Designing a minibinder for the bacterial protein ApaG

The surface covered on the target, the Co2+/Mg2+ efflux protein ApaG, takes in exposed beta strands, a loop carrying a tyrosine, and a short acidic helix with the loop that follows it. The binder is a helical protein of 93 residues. All structures and effects on binding described here are computed predictions, not measurements.

Target sequence: MLCYSDRVGILETEHYSLEAEGLRITVFPEYIAEDSNPSEDTFAFSYTITIENRSGVDVQLLERHWMIFSGGTHMAEVVAPGIYGQQPMILREDIFEYTSTATIRDPIGRMEGSYTFRTSEGKFREIPIPSFDLHYPVVFH

Starting binder sequence: RRQGLREQLDPAQFEAITGDLEIIRQIVREAGVSQFPDVRAMLADLDRLKREPTVANLQRFARALRRFFRDYFGSYDPATGRKIDAALIRLEA

In silico complex, binder last:
């Protein structure tokens, strides 16, 4: 999956999407200038994730497994229950949306990972997120 | 139908990090920096988070804490700072 690439003279909003096992995950990262300080190697981003349940069964989000890279270096690995500790039920045909943040030490980074869901039938599903980049905005002149 | 996070943090997940958050008060005391307005503001954000543990209050506090770690580098043990930051990353990521 590809987002719009930055081209000469144009900045575009990045959008990442992947569907697996009837769960469509989109990610919308954004740079947060007011939380960043490039002169102190602090680059803050928000990312908005949607999870659309097209699988035909209800699912409960149980766990995240995330890897965070800053400048190509592995910065963190997270295995944690839920999102901010919440394990939402996402009914069939529903969309769950949330926004979270990441702070890295380089102007470029990346996030990868998966969610673990439990279906209403008691089956477990590990669903990958679309890997997404974190980019400090560069204005080309 | 579109759903979202509940405003309140999960009580068990918030309780799991309260010990790490309390270490911040000790850092401030030992560094002798409690009089500075930015440090007072960060501690006020921590107090607000503990009174009302919401996603928004955690995000606000986390931003203030990261500014503190940046601006007061050298006034605390870096390994302790990384441990606290890792606890926040576990909730935020």
């Amino acid at each position: 999956m590809l987002c719009y690439s930055d081209r000469v003279g144009i900045l575009e909003t990045e959008h990442y999407s992947l569907e697996a096992e009837g769960l469509r995950i989109t990610v919308f990262p954004e740079y947060i200038a007011e939380d960043s300080n490039p002169s102190e190697d602090t680059f803050a981003f928000s990312y908005t994730i949607t999870i659309e349940n097209r699988s035909g069964v209800d699912v409960q989000l149980l766990e995240r497994h995330w890897m965070i890279f800053s400048g190509g270096t592995h910065m963190a690995e997270v295995v944690a229950p839920g999102i901010y500790g919440q394990q939402p039920m996402i009914l069939r045909e529903d969309i769950f949306e949330y926004t979270s943040t990441a702070t890295i030490r380089d102007p470029i980074g990346r996030m990868e990972g998966s969610y673990t869901f439990r279906t209403s039938e008691g089956k477990f599903r590990e669903i990958p997120i679309p890997s997404f980049d974190l980019h400090y905005p560069v204005v080309f002149h | 139908r579109r759903q979202g996070l509940r405003e309140q943090l999960d009580p068990a997940q918030f309780e799991a990090i309260t010990g790490d958050l309390e270490i911040i008060r000790q850092i401030v005391r030992e560094a002798g920096v409690s009089q500075f307005p930015d440090v007072r503001a960060m501690l006020a954000d921590l107090d607000r988070l503990k009174r009302e543990p919401t996603v928004a209050n955690l995000q606000r506090f986390a931003r203030a804490l990261r500014r503190f770690f940046r601006d007061y580098f050298g006034s605390y043990d870096p390994a302790t700072g990384r441990k606290i930051d890792a606890a926040l990353i576990r909730l935020e990521a």

At the start, the binder's N-terminal loop pairs its backbone with target Ile95 and Glu97. Binder Leu5, Leu9, Val55 and Leu58 gather around target Tyr84, and helix 3 reaches toward target Asp35 and Glu40. Each candidate carries one or two replacements in the binder and is compared with the baseline, the best design so far.

Does Leu9Phe/Arg66His give the target a stronger partner than the baseline?

Result: No, a far weaker one is predicted. In the baseline, loop residue Leu9 rests against target Tyr84, while Arg66 in helix 3 only grazes target Thr103. The candidate cannot be placed reliably on the target, so its contacts are unknown. A bulkier ring may crowd Tyr84, but the loss of arginine could also matter. Neither replacement is kept.

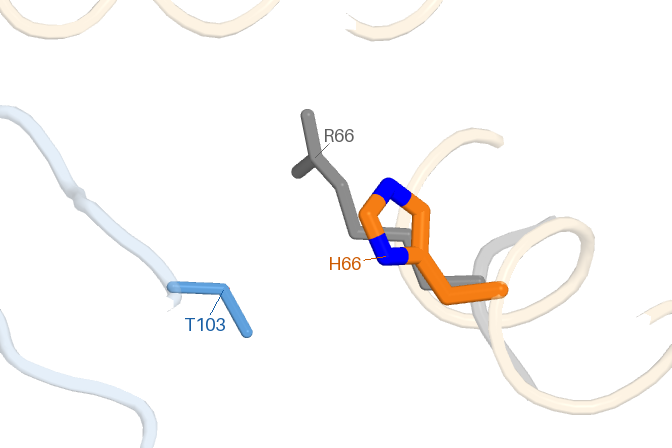
Arg66His near target Thr103, with the candidate laid onto the earlier design's pose, the old side chain in gray, the new one in orange and target residues in blue. Throughout, dashed lines are the polar contacts of just the one model drawn; the text follows the consensus of the predictions, so the two can differ.

Where does Arg2Lys/Arg6His stand relative to the baseline in binding the target?

Result: Behind it, by prediction. Both positions lie in the N-terminal loop. Lys2 keeps the salt bridge to target Glu97 and also packs against it, while His6 keeps the backbone hydrogen bond to target Gln86. These contacts do not explain the decline, and the baseline stays.

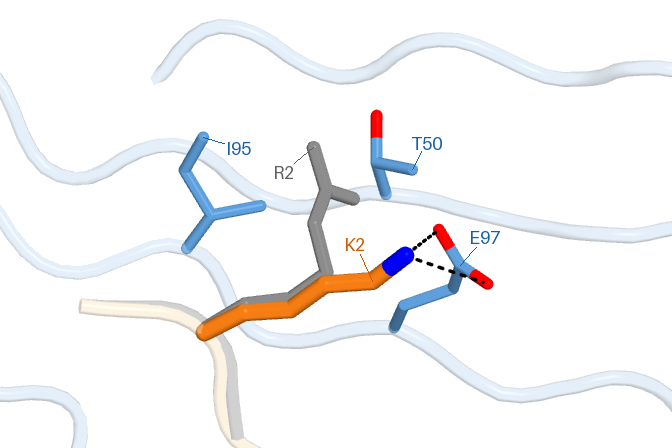
Arg2Lys with target Thr50, Ile95 and Glu97.

Might Gln13Tyr/Arg63Lys be expected to bind the target more poorly?

Result: No; it should bind better. In helix 1, Gln13 lies against target Gly85, whereas Tyr13 reaches both Gly85 and Tyr84. In helix 3, Lys63 gives up the arginine's salt bridge to target Asp35. Binder Arg66 gains a hydrogen bond to target Thr101, and binder Gln59 loses one to Tyr84. The added aromatic packing is a plausible source of the gain, though it is not tested alone. Both replacements enter the baseline.

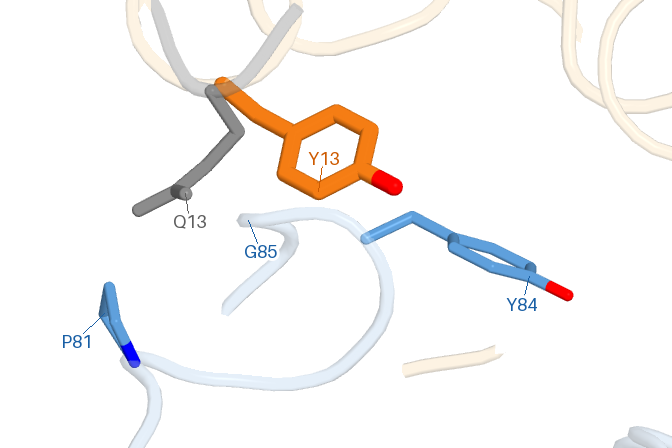
Gln13Tyr with target Pro81, Tyr84 and Gly85.

Which binds the target more strongly, Arg2Val/Leu5Lys or the baseline?

Result: The baseline, by a wide predicted margin. Leu5 nestles among target Ile83, Tyr84, Gln86, Phe96 and Tyr98, but Lys5 finds no lasting contact. Val2 loses the salt bridge to target Glu97, and the loop's hydrogen bonds rearrange. A charged side chain probably suits this largely hydrophobic pocket badly, although the lost bridge may share the blame. The pair is discarded.

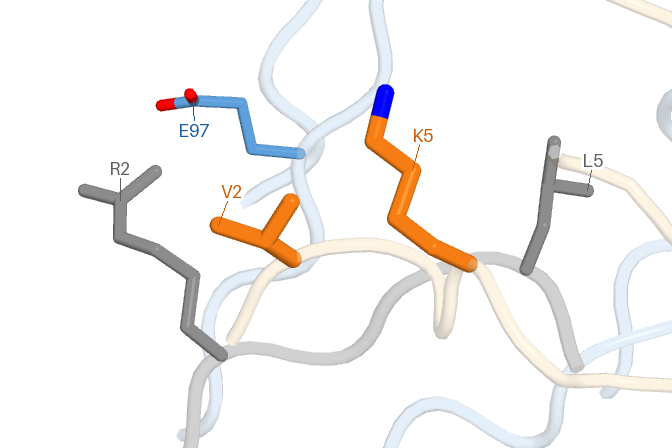
Leu5Lys and Arg2Val with target Glu97, the old binder laid onto the new pose.

What consequence would Gln3Val/Tyr13Asn have for target engagement?

Result: Probably much weaker engagement. Gln3 hydrogen-bonds to the backbone of target Met89, packs against target Phe96 and takes part in the backbone pairing. Tyr13 covers target Tyr84 and Gly85. Valine lacks glutamine's amide and asparagine lacks tyrosine's ring, but no dependable binding arrangement emerges to show which loss matters. The baseline is unchanged.

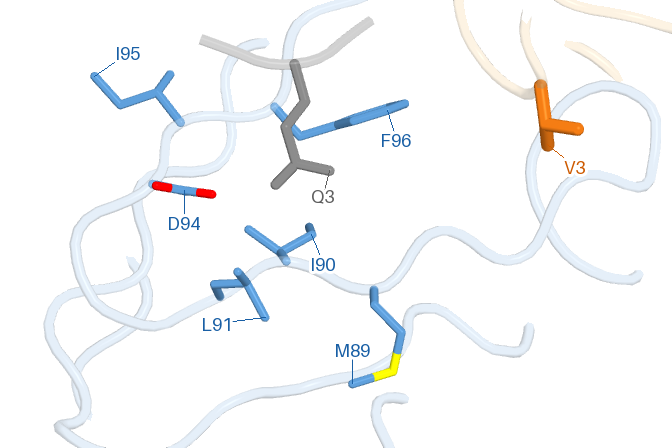
Gln3Val with target Met89, Asp94, Ile95 and Phe96, the candidate laid onto the earlier design's pose.

Does Gln8Ala make a stronger partner for the target?

Result: Yes, a stronger one is predicted. This loop position bonds to target Gln86 through its backbone, which alanine does just as glutamine did. The only other difference is that binder Arg2 stops packing against target Ile95. The glutamine side chain appears dispensable, although the contacts do not reveal why trimming it helps. Ala8 is carried forward.

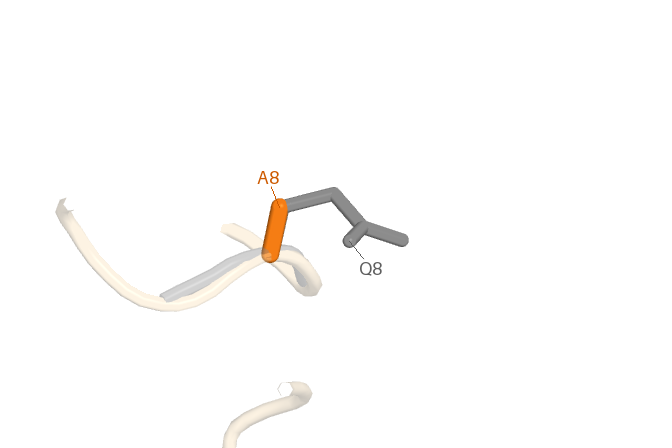
Gln8Ala, with no target residue close enough to be drawn.

Where does Gly4Arg/Arg67Glu fall relative to the baseline?

Result: Behind it in predicted binding. Arg4 adds a salt bridge to target Glu97, which the loop's glycine hardly reached. In helix 3, however, Arg67's bridge to target Asp35 gives way to two negative charges close together. Binder Lys63 picks up a bridge to Asp35, yet the repulsion may outweigh both new bridges. Neither replacement is adopted.

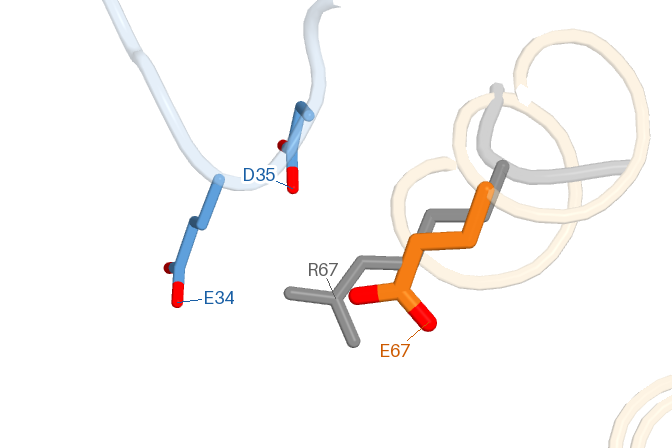
Arg67Glu with target Glu34 and Asp35.

Should Asp10Asn/Glu92Tyr be expected to bind more poorly?

Result: Yes, far poorer binding is expected. Asn10, just before helix 1, still packs against target Gly85 and adds a hydrogen bond to its backbone. Tyr92 in helix 4 retains the packing and hydrogen bond with target Thr101 but loses Glu92's backbone bond to target Ser100. So small a shift in contacts hardly accounts for the drop, and both acidic residues stay.

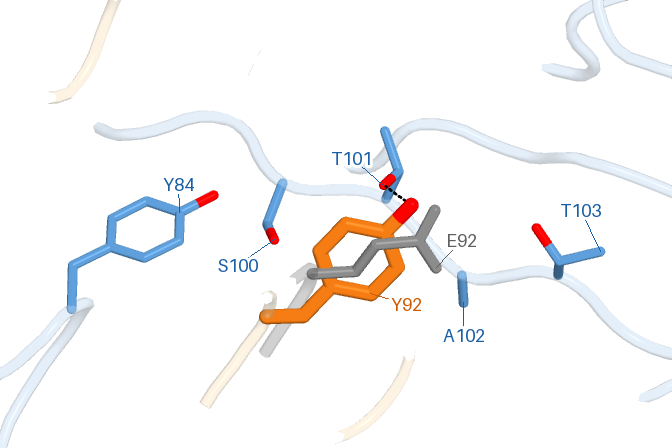
Glu92Tyr with target Tyr84, Ser100, Thr101 and Thr103.

Between Arg6Ser/Tyr13Met and the baseline, which binds more strongly?

Result: The baseline is predicted to bind far more strongly. Ser6 preserves the backbone bond to target Gln86. Met13 still meets target Tyr84 but no longer touches Gly85. A flexible methionine may cover this loop less well than a flat ring, which would fit the earlier decline with asparagine, though both came with a second replacement. The pair is set aside.

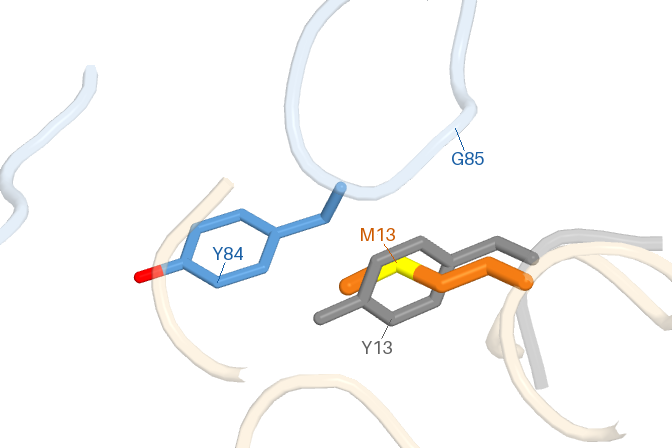
Tyr13Met with target Tyr84 and Gly85.

What would Arg67Glu/Arg70Asn do to target engagement?

Result: Probably weaken it greatly. Arg70 in helix 3 lies along target Asp35, Ser36 and Asn37 and bonds to the backbone of Glu34. Asn70 instead bonds to target Thr42 and Arg105. Glu67 loses steady contact with the target, and binder Arg66 also loses its bridge to Asp35, though binder Lys63 gains one. Removing two positive charges and adding a negative one likely makes the helix a poor match for this acidic patch. The baseline holds.

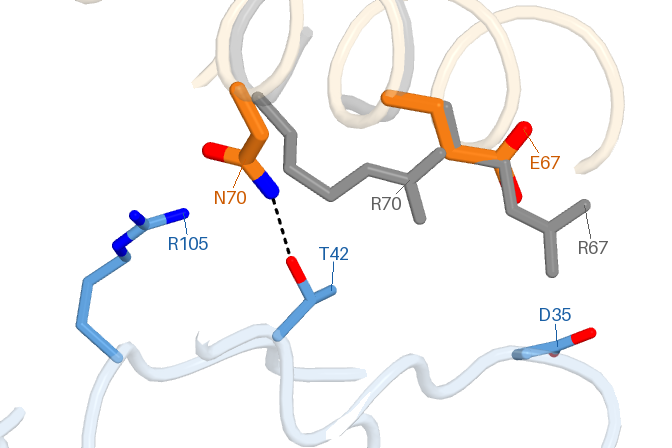
Arg70Asn and Arg67Glu with target Asp35, Thr42 and Arg105, the old binder laid onto the new pose.

Does Gln3Val/Phe73Arg offer the target a stronger partner?

Result: No, an equivalent one is predicted. Val3 loses the bond to target Met89 but keeps the backbone pairing and the packing against target Phe96. In helix 3, Arg73 trades phenylalanine's contact with target Arg105 for a hydrogen bond to target Thr42. Since valine is tolerated here, Tyr13Asn becomes the likelier cause of the earlier decline with Gln3Val/Tyr13Asn. The baseline stays.

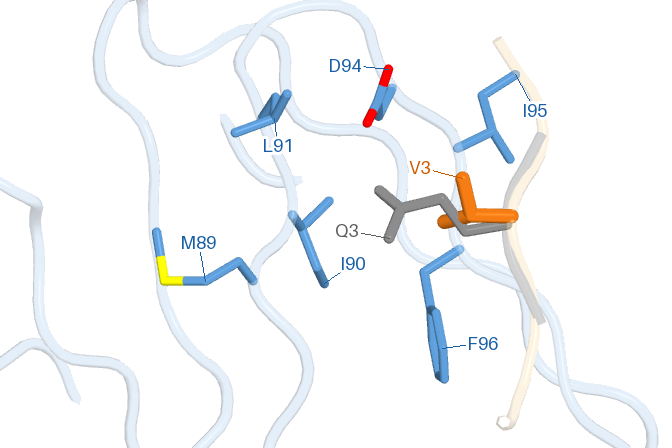
Gln3Val with target Met89, Asp94, Ile95 and Phe96.

How does Arg6Gly/Arg70Lys stand against the baseline?

Result: Ahead of it in predicted binding. Gly6 keeps the backbone bond to target Gln86. Lys70 lies along target Glu34 through Asn37, reaches Thr42 and bonds through its own backbone to Asn37. Binder Asp71 and Gly74 gain hydrogen bonds to target Asn37 and Glu40, respectively. A few contacts disappear, including that of binder Tyr13 with target Gly85, so that particular contact seems optional. Helix 3 may now sit better on the acidic patch, though the glycine could also contribute. Both replacements are kept.

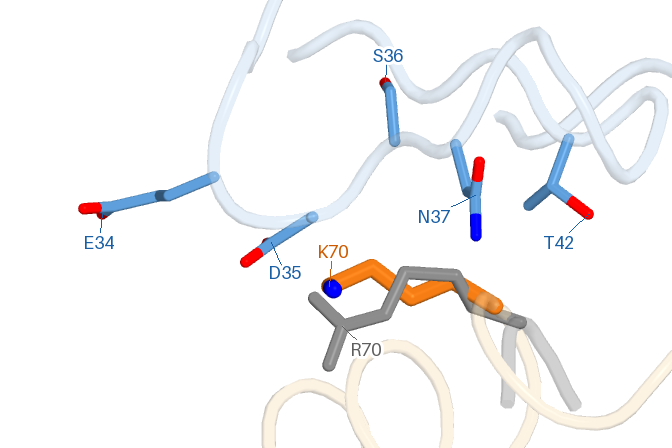
Arg70Lys with target Glu34, Asp35, Ser36, Asn37 and Thr42.

Might Leu49Val/Gly81Lys bind the target more poorly?

Result: No; better binding is expected. Neither position 49 in helix 2 nor position 81 in helix 4 holds a contact with the target, before or after. An effect on the binder's own fold is possible, since lysine favors a helix more than glycine does, but the contacts offer no explanation. Both replacements join the baseline.

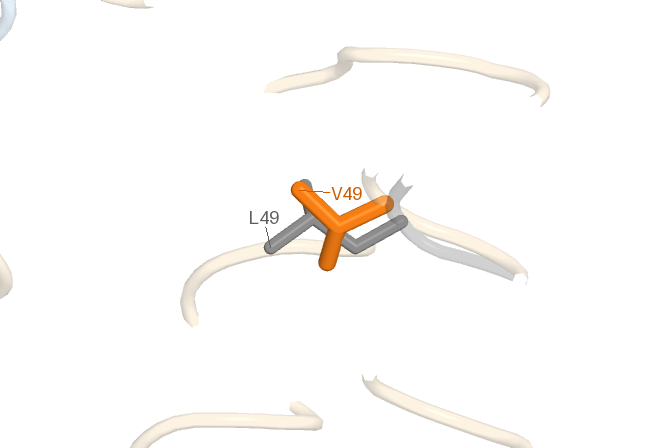
Leu49Val, with no target residue near enough to be drawn.

Which is the stronger binder, Arg67His/Gly74Ser or the baseline?

Result: Neither; they are predicted to be equivalent. His67 exchanges the salt bridge to target Asp35 for a hydrogen bond to the backbone of target Glu34. Ser74, farther along helix 3, keeps the backbone bond to target Glu40 and adds packing and a side-chain bond. Binder Lys63 now bridges to Glu34 and Asp35, perhaps making up for the missing arginine. Neither replacement is retained.

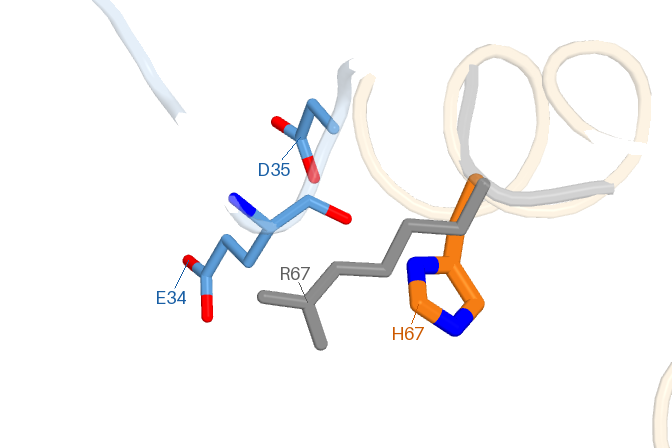
Arg67His with target Glu34 and Asp35.

What follows from Phe69Val for target engagement?

Result: Probably weaker engagement. Phe69 in helix 3 has no persistent target contact in this baseline, and Val69 only brushes target Arg105. Although binder Lys63 gains salt bridges, binder Arg67, Lys70 and Asp71 lose contacts with target Asp35, Thr42 and Asn37, respectively. The large ring may help hold the helix in position, and it stays.

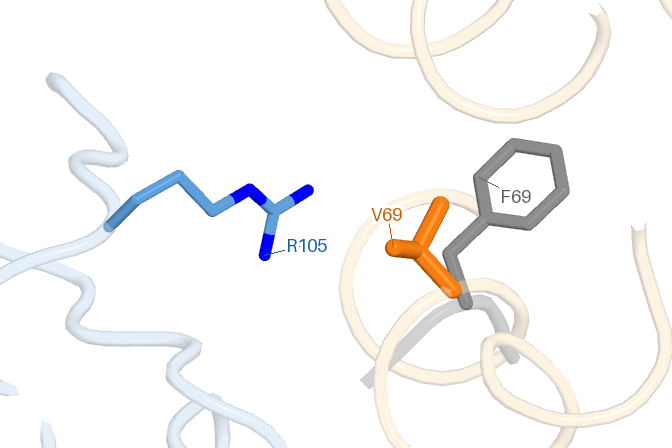
Phe69Val with target Arg105.

Would Gln3Arg/Arg67Lys give the target a stronger partner?

Result: No, the two are predicted to be about equal. Arg3 keeps the backbone pairing and forms a salt bridge to target Asp94, but it gives up glutamine's contacts with target Met89 and Phe96, and binder Arg1 loses its own bridge to Asp94. Lys67 only skims target Glu34 and Asp35, while binder Lys63 bridges to both. The charges seem mainly to swap partners, and the baseline remains.

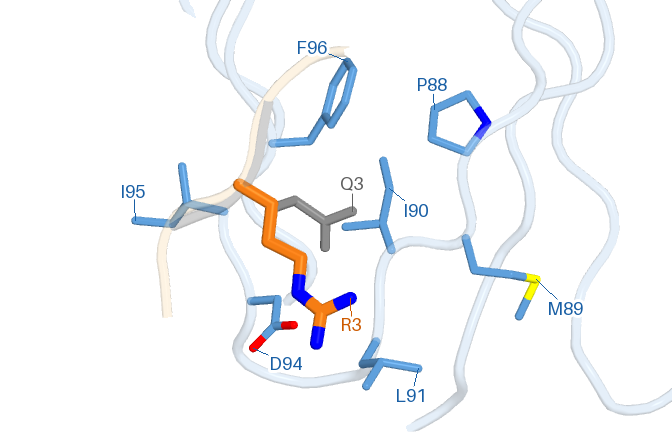
Gln3Arg with target Met89, Asp94, Ile95 and Phe96.

Where does Arg66Gly/Lys70Asp rank beside the baseline?

Result: Behind it, according to the prediction. Arg66 bridges to target Asp35 and packs against Thr101, whereas Gly66 makes backbone bonds to target Thr42 and Arg105. Asp70 keeps none of lysine's contacts, and binder Asp71, Phe73 and Gly74 lose contacts too, although Lys63 gains a bridge to Asp35. The acidic patch probably repels aspartate, and glycine may also loosen the helix. The pair is dropped.

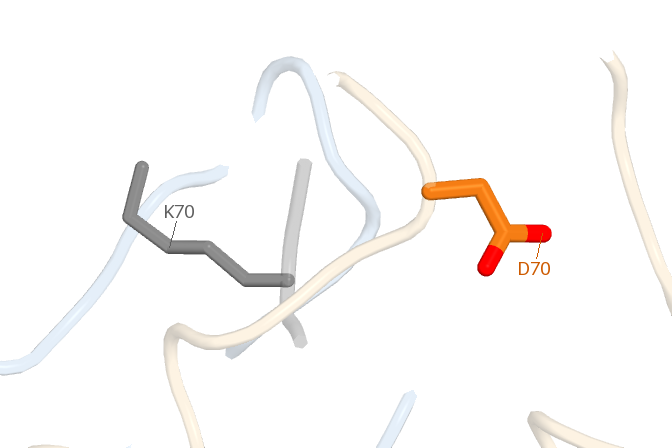
Lys70Asp, with the old binder laid onto the new pose and no target residue close enough to be drawn.

The best design overall carries Arg6Gly/Gln8Ala/Gln13Tyr/Leu49Val/Arg63Lys/Arg70Lys/Gly81Lys. It is predicted to bind far better than the starting design, and its modelled interface is a confident one.

Final binder sequence: RRQGLGEALDPAYFEAITGDLEIIRQIVREAGVSQFPDVRAMLADLDRVKREPTVANLQRFAKALRRFFKDYFGSYDPATKRKIDAALIRLEA

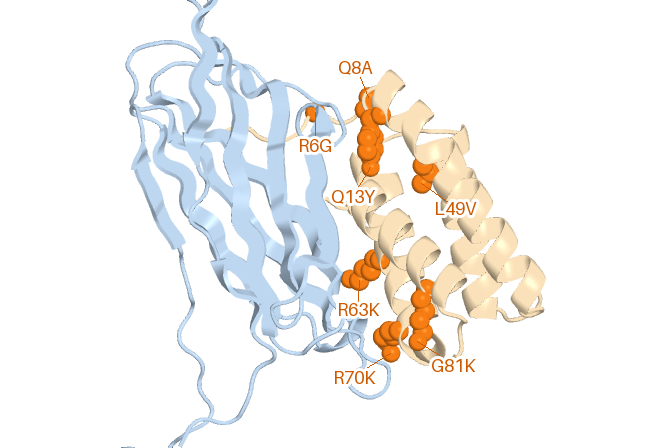
The whole final complex, with the target in pale blue, the binder in pale orange and the side chains that differ from the start as orange spheres.

The predictions favor a binder that surrounds target Tyr84 with hydrophobic and aromatic side chains: leucine at positions 5, 9 and 58, valine at 55 and tyrosine at 13. The N-terminal loop should pair its backbone with target Ile95 and Glu97, with Arg1 and Arg2 meeting target Asp94 and Glu97. Position 3 tolerates varied side chains, and positions 6 and 8, which hold target Gln86 through their backbones, can be glycine and alanine.

Opposite the acidic patch of target Glu34, Asp35 and Glu40, the predictions favor a positively charged helix 3, with Arg66, a basic residue or histidine at 67 and lysine at 70, supported by Phe69. In helix 4, the best design keeps Asp85 paired with target Arg105 and Glu92 beside target Ser100 and Thr101. The predictions argue against shrinking Phe69 to valine and, on the evidence of paired replacements, against a charge at position 5, loss of the ring at 13, and acidic side chains at 67 or 70.